The binder covers a patch of the target where strands, neighbouring loops and parts of helices meet. This surface offers positively charged arginines and lysines, an exposed proline and a run of asparagines. The target is a Phage-Barnase-EndoU-ColicinE5/D-RelE like nuclease 3 domain-containing protein from an unclassified Okeania, and the sequence may represent just one of its domains. The binder is a nanobody (VHH) of 113 residues.

Target sequence: MLNTFLDFFLGNNPNLVVNAKAVHRGRSLKEELLNLLPTQKQIQEEATFDEVIKWFPEHSDHPDIDKGVVFRKPDSQGEVIIQVFLDKSDRVVRDAHGQVLGRKFVVKKIDDELLETFDNNNVIIVE

Starting nanobody: QVQLQESGGGLVQPGGSLRLSCAASGTILSSNFVGWYRQAPGKERELVASIDSDGDKFYAESVEGRFTISRDNVKNTLYLQMNSLKPEDTAMYYCRDYGSNSWGQGTQVTVSS

The two are predicted to dock like this:
């Protein structure tokens, strides 16, 4: 489960690498992610790997969560970052009010660790 | 070390066309996440177009339908075909490799009668 992997990464085994890997995803999923959430109003200076990864356990209180997704999209001000949860069927998880469990924000830059994790892709799966 | 070099800029009349090229060394562009930005004098740099590792393309609204991003895997080169150019397209154009966060030095496009 996502909580178990993130708890393992963040708490009990600090030397172990989170199973976060860049993957191929089709255009329809990317377009869906872009349209699911409003963009937060405040532009952030930087998104770091640690802040992005720790967001998942802090918001992962839904029983259907199987994995996290981080999507990066180029923006004139830097990058748009989108984080959502997927269930085992790769559907986006929603909260009790039917709202997408996730966030969408603009950063001026990403740190080196996050850059290296994305490599040449724009989607990371966190398991 | 990733190095990017833009070319193909110049002076063109409104309604004209140009094709920008970005040649890469130290990386292979064929599967890279890459794009074009531009910066006009006194303005912030803005995204023009991008193509990701899956081949999915994005265009700014101001250029959609007029500009086409593409890449040539054999030549290891990123292109921006610019048609129906307008004076507001006047800017320094930069290519970017997102994987290494590398930028080219830029090529000037001037659209003027």
């Amino acid at each position: 489960m996502l909580n178990t992997f993130l708890d393992f990464f963040l708490g009990n085994n600090p030397n172990l690498v989170v199973n976060a890997k860049a993957v191929h995803r089709g255009r329809s999923l990317k377009e869906e992610l872009l349209n699911l959430l409003p963009t937060q109003k405040q532009i952030q200076e930087e998104a770091t790997f640690d802040e992005v990864i720790k967001w998942f356990p802090e918001h992962s209180d839904h029983p259907d969560i199987d994995k996290g997704v981080v999507f990066r999209k180029p923006d004139s001000q830097g990058e748009v970052i989108i984080q959502v949860f997927l269930d085992k069927s790769d559907r986006v998880v929603r909260d009790a009010h039917g709202q997408v469990l996730g966030r969408k924000f603009v950063v001026k830059k990403i740190d080196d660790e996050l850059l290296e994790t994305f490599d040449n892709n724009n989607v990371i799966i966190v398991e | 070390q990733v190095q990017l070099q833009e070319s193909g800029g110049g002076l063109v009349q409104p309604g004209g066309s140009l094709r920008l090229s970005c040649a890469a060394s130290g990386t292979i562009l064929s599967s890279n996440f890459v794009g074009w930005y531009r910066q006009a004098p006194g303005k912030e740099r803005e995204l023009v177009a991008s193509i990701d590792s899956d081949g999915d393309k994005f265009y700014a609204e101001s250029v959609e339908g007029r500009f086409t991003i593409s890449r040539d895997n054999v030549k290891n080169t990123l292109y921006l075909q610019m048609n129906s150019l307008k004076p507001e397209d006047t800017a320094m154009y930069y290519c970017r490799d997102y994987g290494s966060n590398s930028w080219g030095q830029g090529t000037q496009v001037t659209v003027s009668s």

Every structure and binding effect here is computed, and none has been measured. Residues are numbered sequentially along each chain, without an antibody numbering scheme. Each trial makes substitutions in the best design so far, initially the starting nanobody, and is compared with that design.

## Trial 1: position 99

What does Gly99→Asn do to affinity for the target?

Prediction: Lowers it sharply.

Gly99, in the binder's CDR3 loop, only grazes the target's Leu115, Asp119 and Asn120. With asparagine there, no reliable bound arrangement emerges. Glycine has no side chain and allows unusual backbone angles, so the loop may need its small size or its flexibility.

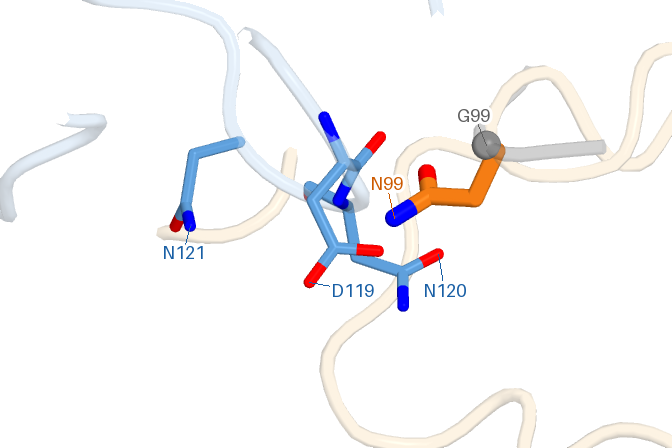
Gly99→Asn is laid onto the earlier design's pose near Asp119, Asn120 and Asn121, with the old side chain gray, the new one orange and target residues blue. In every panel, a dashed line is a polar contact in that particular model; the description keeps to bonds found in a majority of the models.

## Trial 2: positions 53 and 99

Does the variant with Ser53→Gln and Gly99→Arg lose affinity for the target?

Prediction: Yes, a great deal is lost.

Ser53 in CDR2 hydrogen-bonds to the target's Asn121 and to the backbone of Asn120, while Gly99 lies near the same loop. Both replacements are much larger, and the complex can no longer be modelled with confidence. Crowding is plausible, but neither substitution can be singled out.

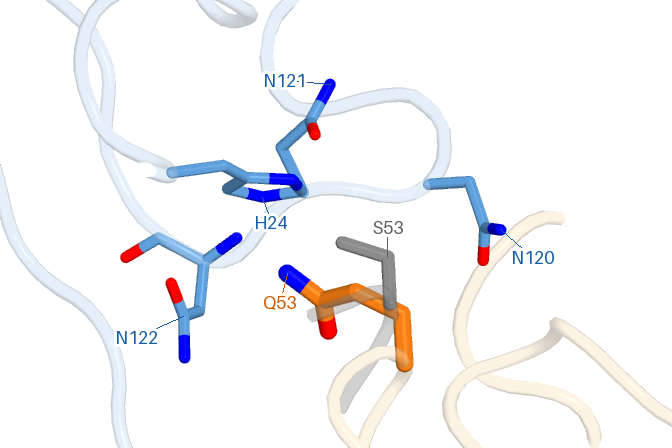
Ser53→Gln is shown with the target's His24, Asn120, Asn121 and Asn122.

## Trial 3: position 58

Is binding to the target preserved, improved or reduced following Phe58→Asp?

Prediction: Improved.

Phe58 in CDR2 rests against the target's Lys73. Aspartate forms a salt bridge with that lysine instead, and the binder's Tyr98 gains a backbone hydrogen bond to the target's Arg72. Pairing with the lysine's charge appears more useful than covering it with a ring. This variant becomes the best design so far.

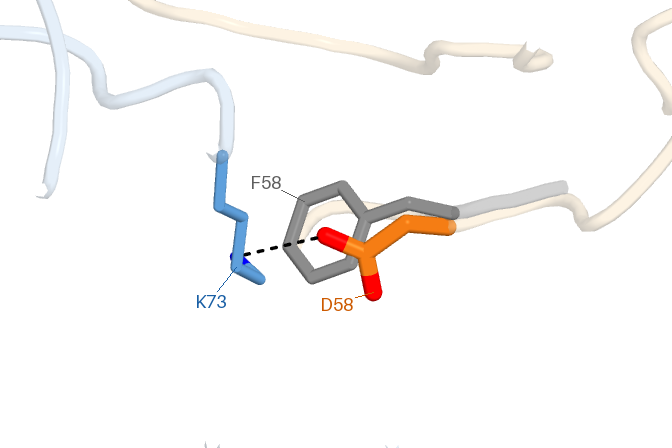
Phe58→Asp is shown beside the target's Lys73.

## Trial 4: position 99

With Asp58 in place, what does Gly99→Asn do to affinity?

Prediction: Lowers it greatly.

The glycine's faint contact with the target's Leu115, Asp119 and Asn120 again gives way to an uncertain placement of the whole binder. The new salt bridge does not rescue this substitution, and Gly99 stays.

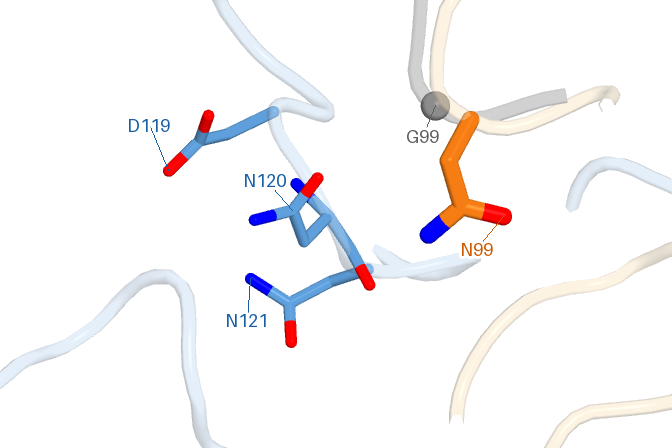
Gly99→Asn is shown with the target's Asp119, Asn120 and Asn121.

## Trial 5: position 53

Does the Ser53→Thr variant lose affinity?

Prediction: Yes, affinity is lost.

Threonine keeps a hydroxyl group, yet it merely leans against the target's Asn120, without serine's hydrogen bonds to Asn121 and the Asn120 backbone. The binder's Asp52 also loses its close packing with the target's Asn122. The added methyl group may keep the hydroxyl from lining up with its partners. Ser53 is retained.

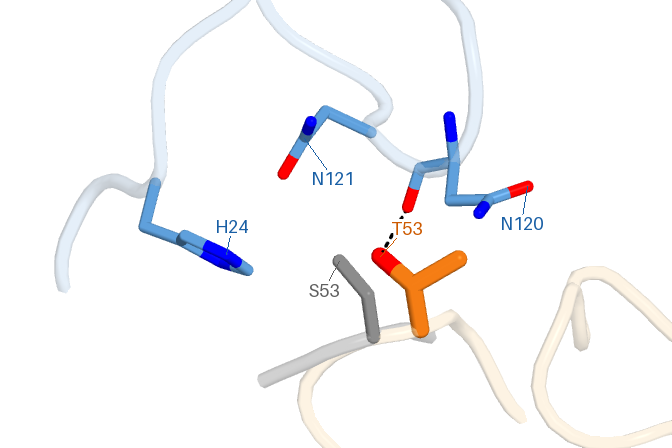
Ser53→Thr is shown near the target's His24, Asn120 and Asn121.

## Trial 6: positions 56 and 96

Is binding preserved, improved or reduced following Asp56→Tyr and Arg96→Thr?

Prediction: Strongly reduced.

Asp56 in CDR2 lies against the target's Arg27 and forms salt bridges with Arg27 and Lys30, both helical residues. Arg96 in CDR3 pairs with the target's Glu79. Neutral replacements cannot make these bridges, which could explain why no dependable complex is found. Their separate effects are unknown.

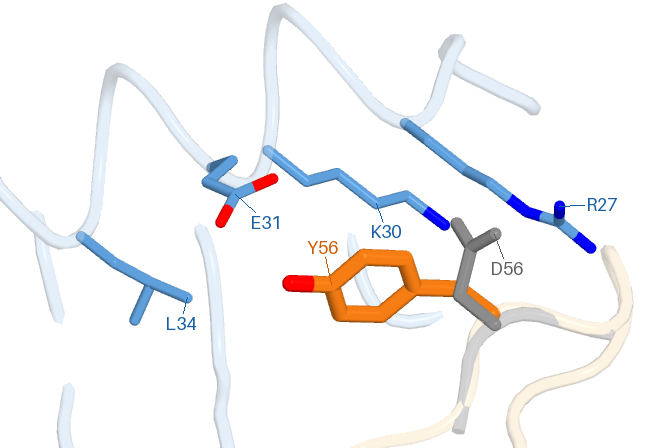
Asp56→Tyr is shown with the target's Arg27, Lys30, Glu31 and Leu34.

## Trial 7: position 96

What does Arg96→Tyr do to affinity?

Prediction: Lowers it substantially.

Arg96 has mixed surroundings: it is attracted to the target's Glu79 but sits close to the like charge of Arg72. Tyrosine would remove both the attraction and the repulsion, and it leaves the binder without a convincing placement. The salt bridge may be worth more than the repulsion costs, or the ring may fit poorly.

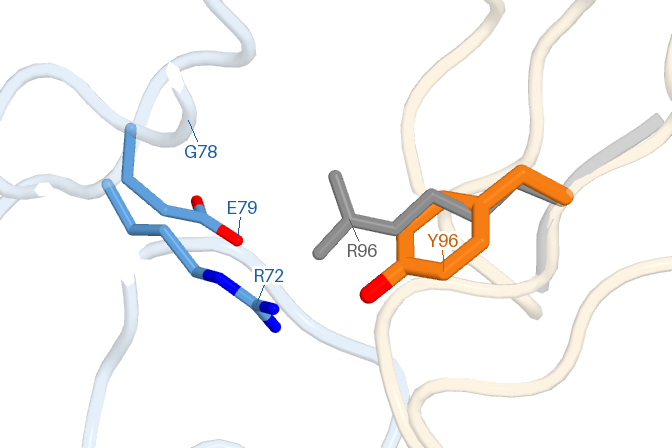
Arg96→Tyr is laid onto the earlier design's pose near the target's Arg72, Gly78 and Glu79.

## Trial 8: position 50

Does the Ser50→Tyr variant lose affinity?

Prediction: No, affinity is roughly preserved.

Ser50 in CDR2 touches the target's Pro74, and tyrosine does the same. Aromatic rings often sit well against proline, but this one finds no new partner, and the binder's Asp52 loses its packing with the target's Asn122. There seems to be room for bulk without any net reward, so Ser50 stays.

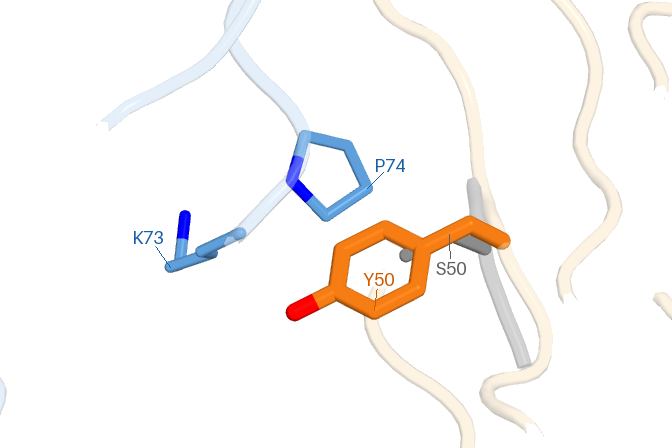
Ser50→Tyr is shown beside the target's Lys73 and Pro74.

## Trial 9: position 54

Is binding preserved, improved or reduced following Asp54→Asn?

Prediction: Greatly reduced.

Asp54 in CDR2 forms a salt bridge with the target's Lys30, and both touches and hydrogen-bonds to His24. Asparagine has nearly the same shape but no charge, and the variant yields no trustworthy bound structure. Because size hardly changes, the negative charge is probably what this position needs.

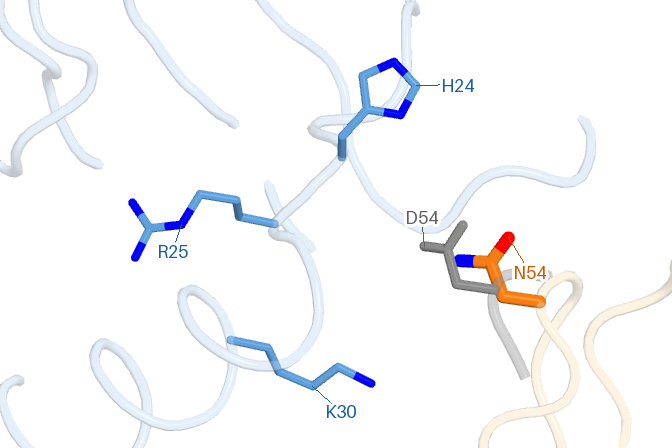
Asp54→Asn is shown with the target's His24, Arg25 and Lys30.

## Trial 10: position 101

What does Asn101→Leu do to affinity?

Prediction: Lowers it markedly.

Asn101 in CDR3 only brushes the target's Leu115. Another leucine might seem a natural hydrophobic partner, yet the binder's position becomes uncertain. So faint a contact does not explain the result; the asparagine may help shape its own loop.

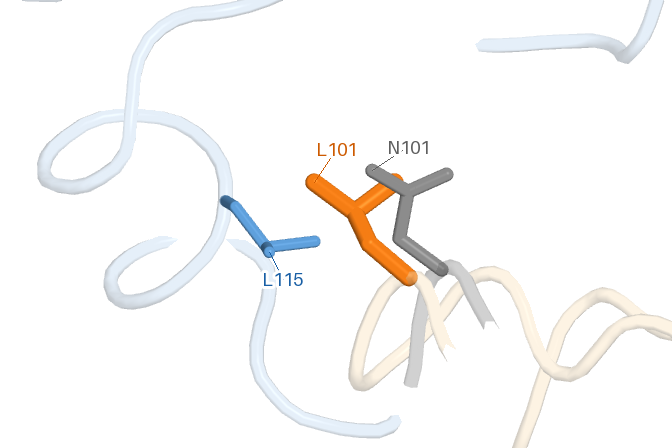
Asn101→Leu is shown next to the target's Leu115.

## Trial 11: position 58

Does the Asp58→Glu variant lose affinity?

Prediction: Yes, and the loss is large.

Glutamate keeps the charge that pairs Asp58 with the target's Lys73 and adds one methylene group. Even so, no credible complex results. The longer side chain may put its carboxylate in the wrong place, which suggests that charge alone is insufficient here.

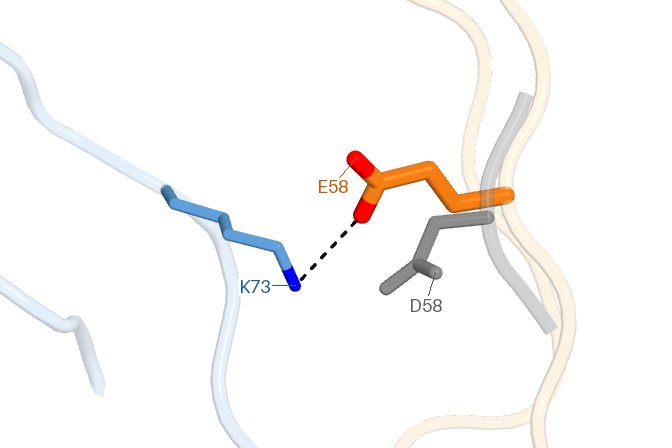
Asp58→Glu is shown beside the target's Lys73.

## Trial 12: positions 58 and 96

Is binding preserved, improved or reduced following Asp58→Tyr and Arg96→Gln?

Prediction: Severely reduced.

These substitutions remove the charges that pair with the target's Lys73 and Glu79, respectively, and the binding arrangement is left unresolved. The starting design accommodates a ring at position 58, so losing Arg96 is a reasonable suspect, but this trial cannot separate the two.

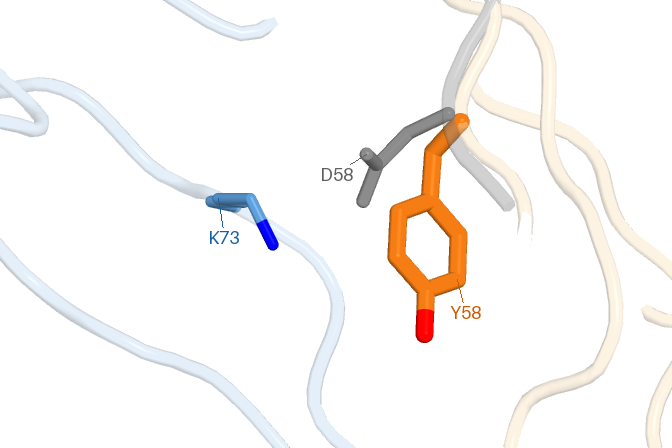
Asp58→Tyr is laid onto the earlier design's pose beside the target's Lys73.

## Trial 13: positions 32 and 33

What do Asn32→Arg and Phe33→Tyr together do to affinity?

Prediction: They lower it sharply.

In CDR1, Asn32 hydrogen-bonds to the target's Asn120, and Phe33 nestles against Arg72, Pro74 and Asn122. The double variant cannot be placed reliably. Arginine brings bulk and positive charge toward an already basic surface, while tyrosine adds a polar group to a packed site. Either or both could be responsible.

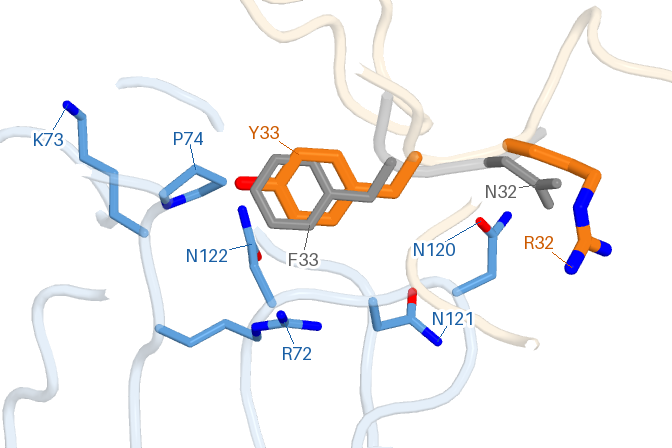
Asn32→Arg and Phe33→Tyr are shown with the target's Arg72, Lys73, Pro74 and Asn120 to Asn122.

## Trial 14: position 33

Does the Phe33→Ala variant lose affinity?

Prediction: Yes, much of it is lost.

Alanine removes the ring that fits among the target's Arg72, Pro74 and Asn122, and no well-defined complex remains. A methyl group probably cannot span the gap between the target's strand and its asparagine loop.

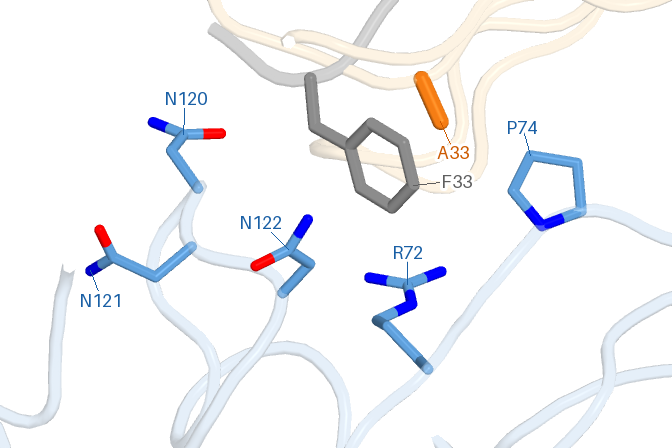
Phe33→Ala is shown with the target's Arg72, Pro74 and Asn120 to Asn122.

## Trial 15: position 98

Is binding preserved, improved or reduced following Tyr98→Asp?

Prediction: Reduced by a wide margin.

Tyr98 in CDR3 lies against the target's Pro74 and makes a backbone hydrogen bond to Arg72. Aspartate might in principle pair with that arginine, but the variant has no dependable binding position. Losing the ring's contact with proline is a likely cause, and the target's nearby Glu79 may repel an acid.

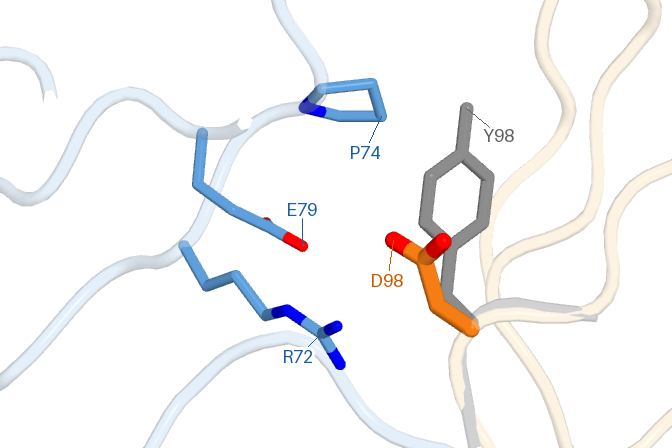
Tyr98→Asp is laid onto the earlier design's pose near the target's Arg72, Pro74 and Glu79.

## Trial 16: positions 58 and 99

What do Asp58→Phe and Gly99→Tyr together do to affinity?

Prediction: They lower it greatly.

The first gives up the salt bridge to the target's Lys73, and the second puts a large ring where glycine skims Leu115, Asp119 and Asn120. The complex becomes too uncertain to interpret. Phe58 allows a bound structure in the starting design, which points toward Tyr99, although both may contribute.

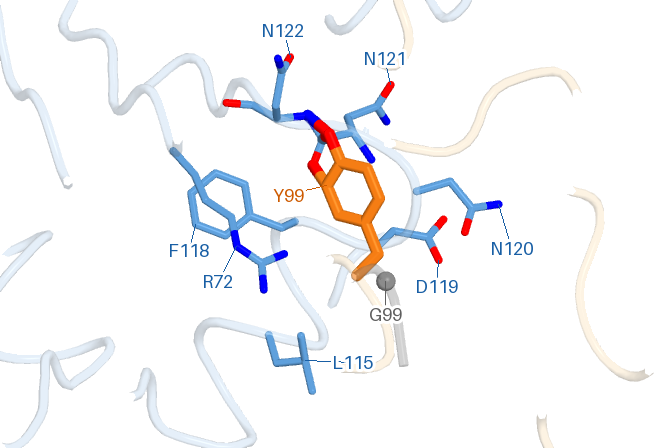
Gly99→Tyr is shown with the target's Arg72, Leu115 and Phe118 to Asn122.

## Trial 17: positions 52 and 98

Does the variant with Asp52→Glu and Tyr98→Phe lose affinity?

Prediction: No, it gains affinity.

Glu52 in CDR2 keeps aspartate's salt bridge to the target's Lys30 and its hydrogen bond to Asn122. It gives up packing against Asn122 but reaches far enough to pair with Lys73 too. Phe98 maintains tyrosine's contacts with the target's Pro74 and Arg72, so the hydroxyl appears dispensable.

Nearby contacts rearrange. The binder's Ser53 trades its earlier hydrogen bonds for one to the target's Asn122 backbone and settles against Asn121. At the target's Asn120, the binder's Asn32 loses its hydrogen bond and Ser31 comes into contact. The added salt bridge is an appealing explanation, but neither substitution is tested alone. Both enter the best design so far.

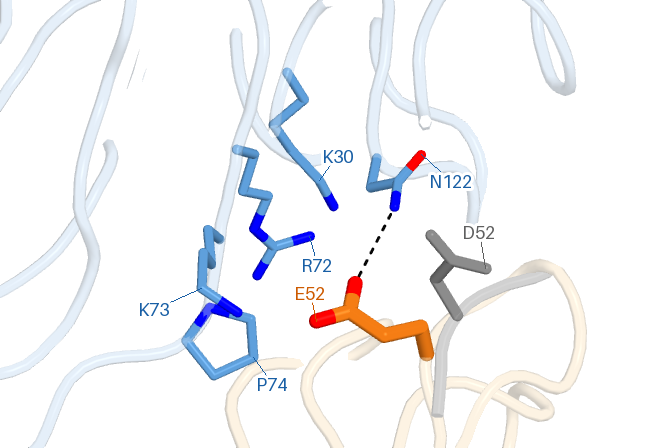
Asp52→Glu is shown with the target's Lys30, Arg72, Lys73, Pro74 and Asn122.

## Trial 18: position 31

Is binding preserved, improved or reduced following Ser31→Ile?

Prediction: Improved.

Ser31 in CDR1 touches the target's Asn120, whereas isoleucine makes no consistent contact with the target. The contacts therefore do not explain the gain, though an effect on the loop's shape is possible. Ile31 is carried forward.

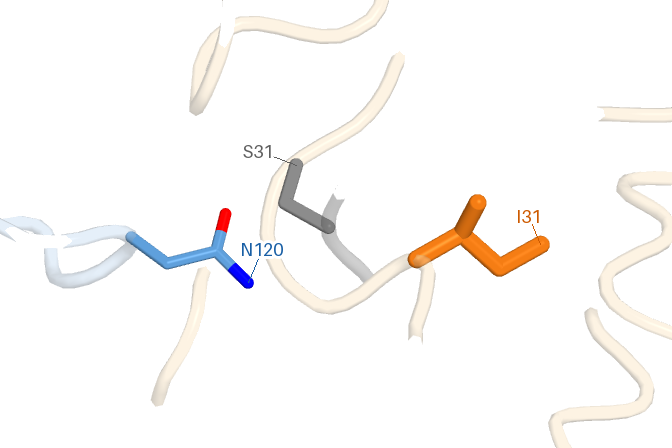
Ser31→Ile is shown near the target's Asn120.

## Trial 19: position 33

What does Phe33→Tyr do to affinity when made alone?

Prediction: Lowers it.

Tyrosine still lies against the target's Arg72 and Pro74 but loses phenylalanine's contact with Asn122. Its hydroxyl gains no hydrogen bond to the target and may nudge the ring out of place. Together with the alanine result, this suggests a site fitted closely to phenylalanine, which stays.

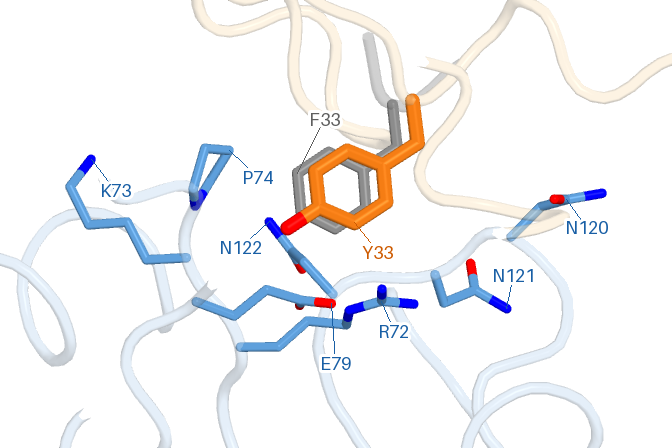
Phe33→Tyr is shown with the target's Arg72, Lys73, Pro74, Glu79 and Asn120 to Asn122.

## What the target asks of a binder

The best design overall comes from trial 18 and carries Ser31→Ile, Asp52→Glu, Phe58→Asp and Tyr98→Phe. It is predicted to bind far better than the starting nanobody, with moderate confidence in the modelled interface.

Final sequence: QVQLQESGGGLVQPGGSLRLSCAASGTILSINFVGWYRQAPGKERELVASIESDGDKDYAESVEGRFTISRDNVKNTLYLQMNSLKPEDTAMYYCRDFGSNSWGQGTQVTVSS

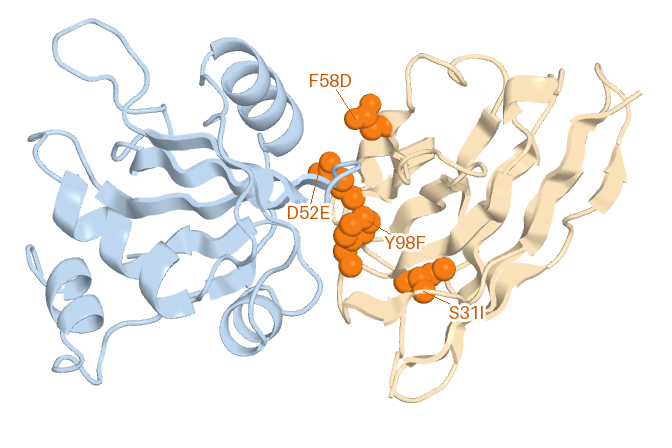
The whole final complex shows the target in pale blue and the binder in pale orange, with side chains that differ from the start as orange spheres.

The predictions favor an acidic CDR2 facing the target's basic residues. The binder's Glu52 pairs with Lys30 and Lys73, Asp54 with Lys30, Asp56 with Arg27 and Lys30, and Asp58 with Lys73. Length matters alongside charge: the best design has glutamate at 52 but needs the shorter aspartate at 58. Across the interface, the binder's Arg96 supplies the positive partner for the target's Glu79.

Around the target's Pro74, the predictions favor rings: phenylalanine at binder position 33, and phenylalanine or tyrosine at 98. The framework's Leu47 and Tyr37, neither of them varied, extend the contact to the target's Asp75 and Ser76. Near the target's asparagine loop, small residues fare best, with serine at binder position 53 and glycine at 99. Isoleucine is favored at 31 for reasons the contacts leave open.

The predictions argue against neutralizing the binder's Asp54 or Arg96, lengthening Asp58, enlarging Ser53 or Gly99, shrinking or hydroxylating Phe33, and placing aspartate at 98 or leucine at 101.